Side-chain recognition between an antibody Fv and Listeria DhaM

The starting design is an antibody Fv that sits across a helix of DhaM, the phosphoryl donor subunit of PEP-dependent dihydroxyacetone kinase 2 from Listeria innocua serovar 6a. All structures and binding effects described here are computed, not measured.

Target sequence: MISIVLVSHSQKITEGLQEMIVEMVGDTVHIISSGGTGDGRLGTNALMIADNIATCTNSEHIYIFCDIGSAILSAETALELLDTELLEKTTIIDAPLVEGAFTAAVQSLVNPSKEAILQELTNVH

Starting design: VH: QVQLVQSGAEVKKPGSSVKVSCKASGGTFSDNYISWVRQAPGQGLEYLGWILIALDLTKYNEKFKGRVTITADKSTSTAYMELSSLRSEDTAVYYCARGAIDIFGYYGYLAYWGQGTMVTVSS VL: DVVMTQSPLSLPVTLGQPASISCRSSQSFLEYQAKRNLYWFQQRPGQSPRRLIYKLSNRDSGVPDRFSGSGSGTDFTLKISRVEAEDVGVYYCMQTLQSPKTFGQGTKLEIK

Binder residues are marked VH or VL, and numbering is sequential along each chain. VH Y33, L52, I101 and Y106 gather around target L73, while VL K55 and K101 form salt bridges with target E76 and E80, respectively. Each round mutates the running best, initially this design.

In round 1, with VH L55→Y, predicted binding comes out about equal to the start. The leucine rests against target L47, whereas the tyrosine contacts target N45 and A46 and hydrogen-bonds to T44, S74 and the A46 backbone. These additions bring no net benefit, and leucine stays.

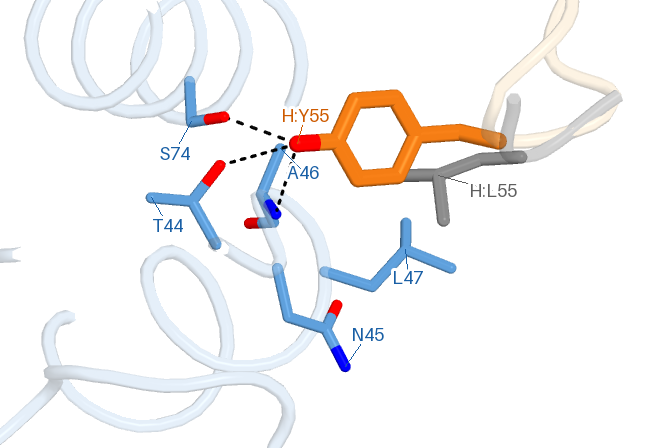
VH L55→Y near target T44, A46, L47 and S74, with the old side chain gray, the new one orange and target residues blue. In every panel, a dashed line is a polar contact in that particular model; only those that persist from model to model count as bonds in the text.

In round 2, predicted affinity for the VH F104→Q variant stays the same. The phenylalanine's backbone hydrogen bond to target G69 disappears, but VH I103 forms one instead. The loop seems to hold here through its main chain, with little need for the ring. The mutation is dropped.

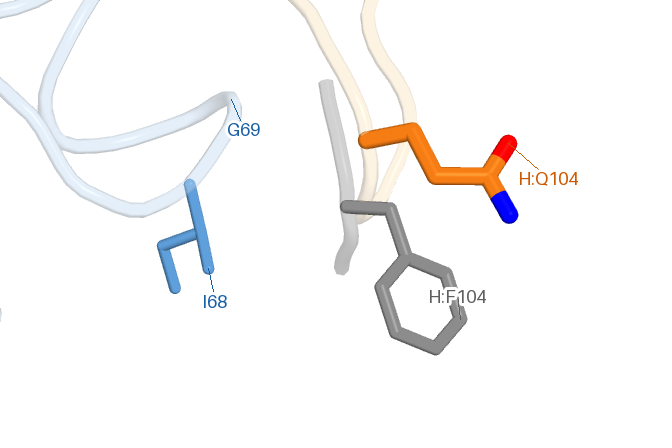
VH F104→Q beside target I68 and G69.

Round 3 tries VL Q98→R, which is predicted to be slightly affinity-enhancing. The glutamine has no lasting contact with the target, while the longer, positively charged arginine forms a salt bridge with target E88. That pairing plausibly explains the gain, and the variant becomes the running best.

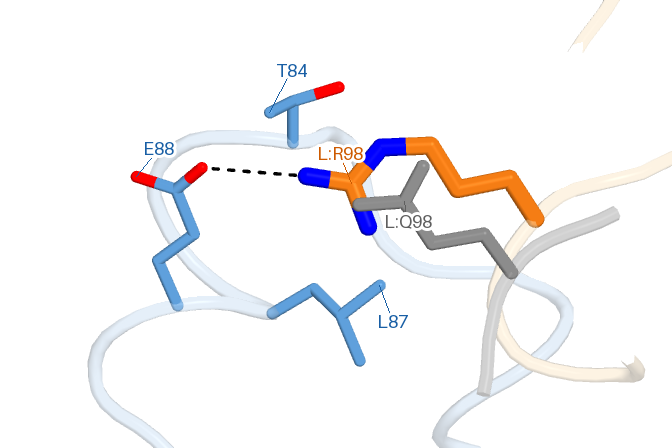
VL Q98→R beside target T84, L87 and E88.

In round 4, modelled binding strength for VH L55→V seems level with the running best. The leucine, now lying against target A46, gives way to a shorter side chain that no longer reliably reaches the target. Its nonpolar contact appears to be worth little, and valine is not adopted.

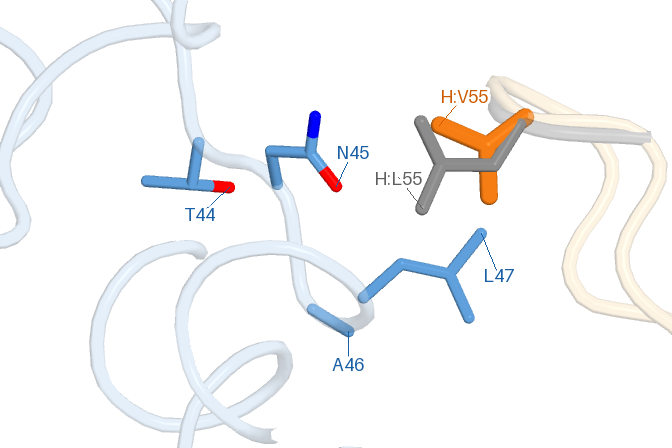
VH L55→V near target T44, N45, A46 and L47.

Round 5 modifies the binder through VL T96→Y, and its predicted affinity falls sharply. The threonine only grazes target E80, while the tyrosine presses against it and adds a hydrogen bond. However, VH Y33 loses its hold on target T77, and VH L52 leaves target L73. The bulky ring may unsettle the central interface, and threonine stays.

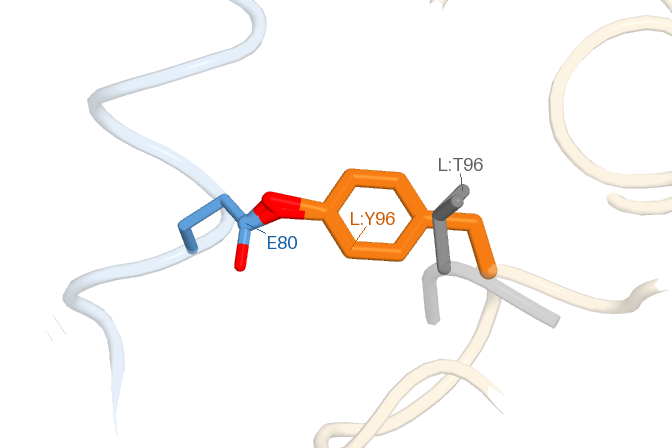
VL T96→Y beside target E80.

In round 6, the prediction for VH Y109→D is affinity-neutral. The tyrosine's hydrogen bond to target E80 is lost, and the aspartate finds no regular partner. VH Y33 and W50 both gain hydrogen bonds to that glutamate, which may compensate. The running best is unchanged.

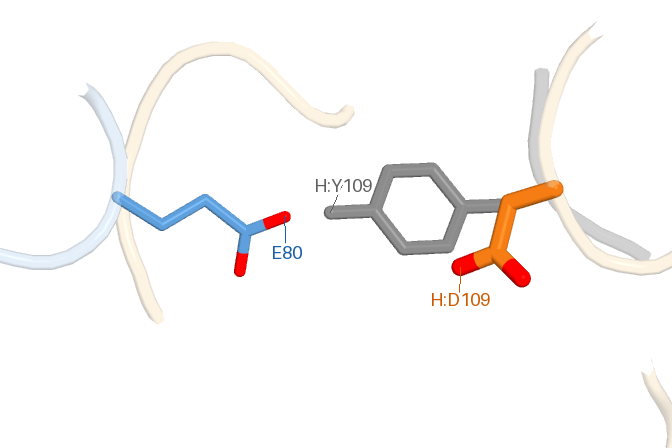
VH Y109→D near target E80.

With VH K59→N in round 7, computed binding is about equal to the running best. The lysine donates a hydrogen bond to the backbone of target E80, which the shorter asparagine does not reproduce. The bond appears dispensable, but with nothing gained, lysine remains.

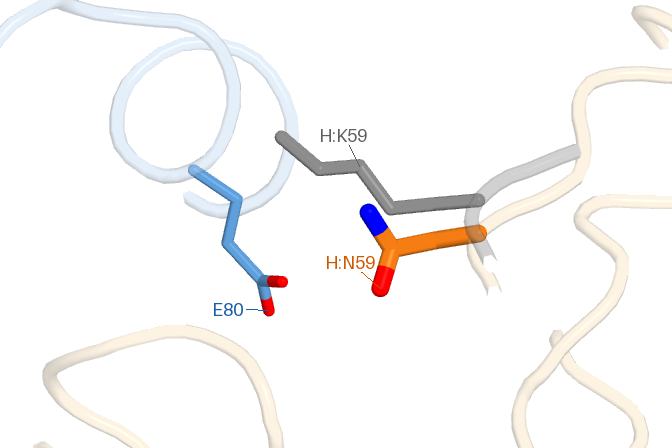
VH K59→N near target E80.

In round 8, predicted affinity for VH D31→N goes down. The aspartate only brushes target L73, and the asparagine lies just as lightly against target S70 and L73, while VH I101 loses contact with target G69. Such faint contacts hardly explain the decline, though the missing charge may matter. Aspartate stays.

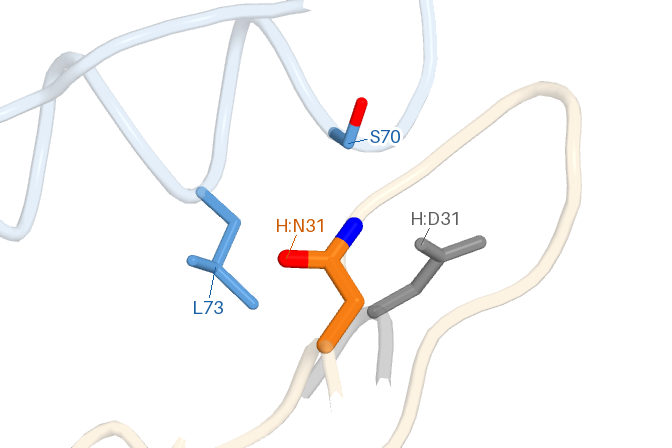
VH D31→N near target S70 and L73.

The mutation in round 9, VL Y32→Q, is predicted to be affinity-neutral. The ring's contact with target T91 is exchanged for contact with target I93 and a hydrogen bond to the D94 backbone. VL R98 also loses its salt bridge. Gains and losses may cancel, and the mutation is set aside.

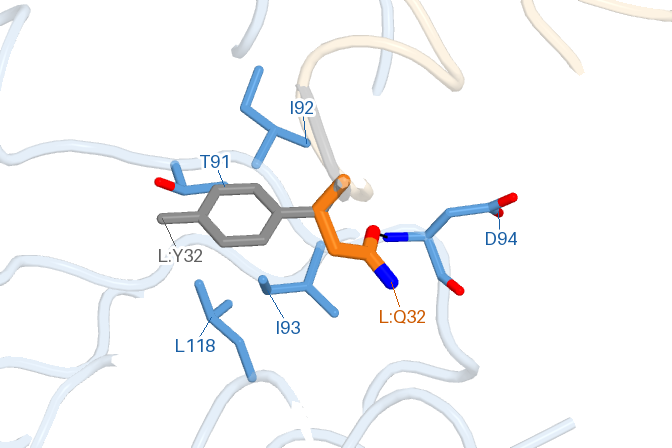
VL Y32→Q near target T91, I93 and D94, with the old binder laid onto the new pose.

In round 10, modelled binding strength for VH D31→F seems slightly lower than for the running best. The ring settles against target S70, where aspartate made little contact, but VH Y33 shifts from target T77 to E80. Like asparagine, phenylalanine removes a negative charge, suggesting that the charge is useful. Aspartate is again retained.

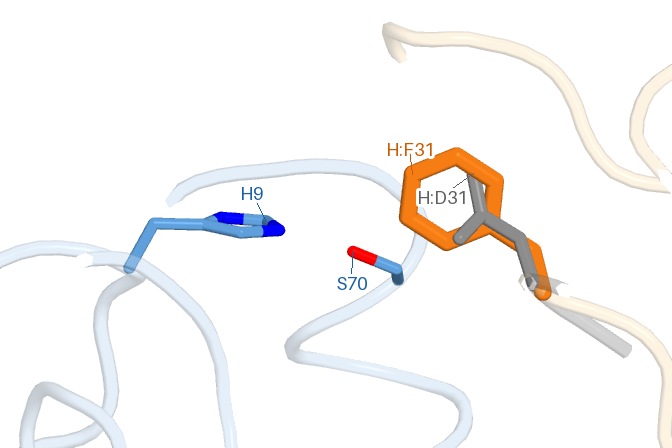
VH D31→F near target H9 and S70.

Round 11 alters the binder through VH G105→V, and its expected affinity falls. Glycine skims target G69 and I72, and valine only G69. Elsewhere, VH L52 parts from target L73 and VL R98 from target E88. A branched residue may restrict a loop shape that glycine permits, and glycine stays.

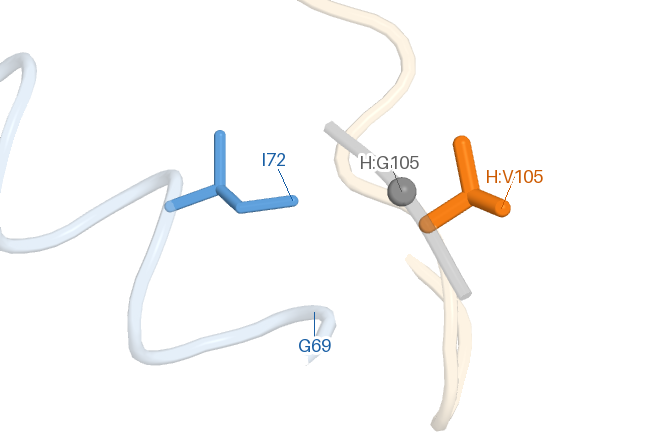
VH G105→V beside target G69 and I72.

In round 12, VL Y32→E is computed to be affinity-neutral. Like glutamine, glutamate gives up the contact with target T91 and hydrogen-bonds to the backbone of target D94. This position seems to accept aromatic and polar side chains alike, and the running best stands.

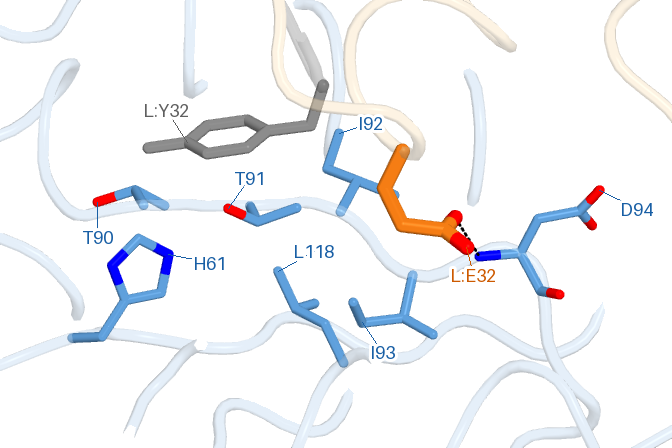
VL Y32→E near target H61, T91 and D94.

With VH L55→E in round 13, predicted binding comes out stronger than for the running best. Where leucine simply touches target A46, glutamate lies along target T44, N45 and A46 and hydrogen-bonds to T44, S74 and the A46 backbone. Tyrosine finds the same hydrogen-bond partners without benefit, so those bonds alone are not the explanation. Target A46 lies at the start of a helix, where exposed backbone amides may particularly suit a carboxylate. The mutation is carried forward.

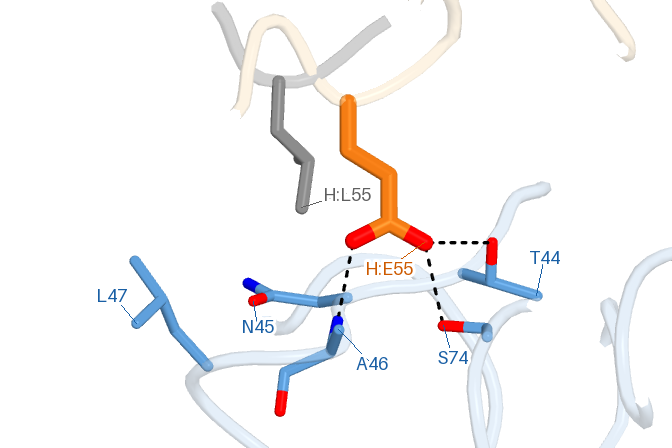
VH L55→E beside target T44, N45, A46 and S74.

In round 14, predicted affinity for VH I101→V goes up slightly. Valine keeps the isoleucine's contacts with target G69 and L73 but releases target S70, which VH D31 now meets. VH D102 gains a backbone hydrogen bond to target G69, and VH Y109 bonds to target E80. The smaller side chain may let its neighbours settle closer, and it is kept.

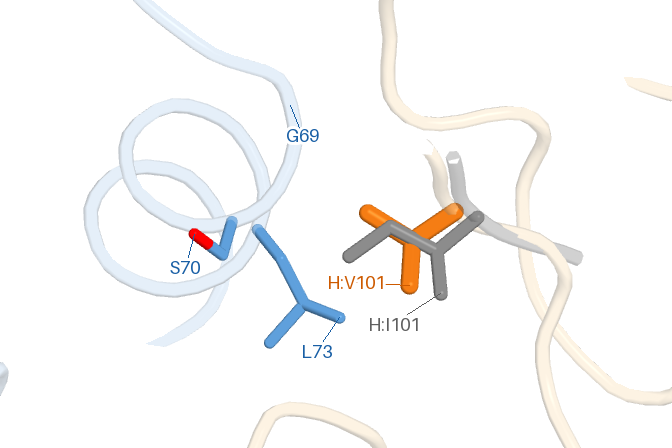
VH I101→V beside target G69, S70 and L73.

Round 15 tries VH Y106→R, which is predicted to be strongly affinity-reducing. The tyrosine lies across target I72, L73 and E76, whereas arginine makes no persistent contact, despite the nearby acid. VH L52 and V101 also lose contacts. The ring probably supplies a broad nonpolar face that a flexible, charged chain cannot replace, and tyrosine stays.

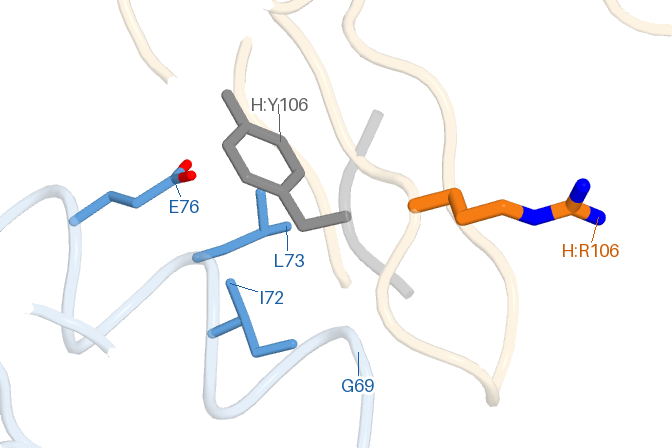
VH Y106→R near target I72, L73 and E76.

The overall best design combines VL Q98→R, VH L55→E and VH I101→V. Its predicted binding is far stronger than that of the start, and its interface is modelled with confidence.

Final design: VH: QVQLVQSGAEVKKPGSSVKVSCKASGGTFSDNYISWVRQAPGQGLEYLGWILIAEDLTKYNEKFKGRVTITADKSTSTAYMELSSLRSEDTAVYYCARGAVDIFGYYGYLAYWGQGTMVTVSS VL: DVVMTQSPLSLPVTLGQPASISCRSSQSFLEYQAKRNLYWFQQRPGQSPRRLIYKLSNRDSGVPDRFSGSGSGTDFTLKISRVEAEDVGVYYCMQTLRSPKTFGQGTKLEIK

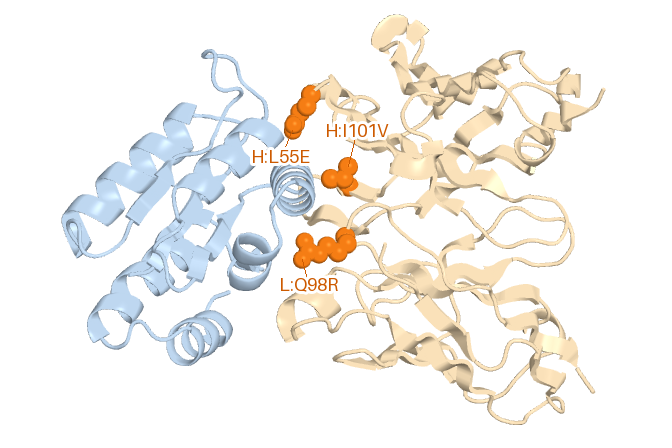
The final complex, with the target pale blue, the binder pale orange and side chains that differ from the start as orange spheres.

Against this target, the predictions favor aromatic and aliphatic cover for the helix around target I72, L73 and T77. VH Y106 is the best-supported member of that group, joined by VH Y33, W50 and L52, with valine slightly preferred to isoleucine at VH 101. Backbone hydrogen bonds tie the same loop to target G69.

Around this centre, they favor glutamate at VH 55 facing target T44, A46 and S74, and aspartate at VH 31. Arginine helps slightly at VL 98, although in the final model it meets target T84 and L87 instead of E88. VL K55 and K101 pair with target E76 and E80, but neither is tested by mutation. VH 59, 104 and 109 and VL 32 tolerate the substitutions tried.

The predictions disfavor a bulky ring at VL 96, branching at VH 105, loss of the acid at VH 31 and arginine in place of the ring at VH 106. An added hydrogen bond does not by itself raise predicted affinity, so each new contact needs weighing against what shifts around it.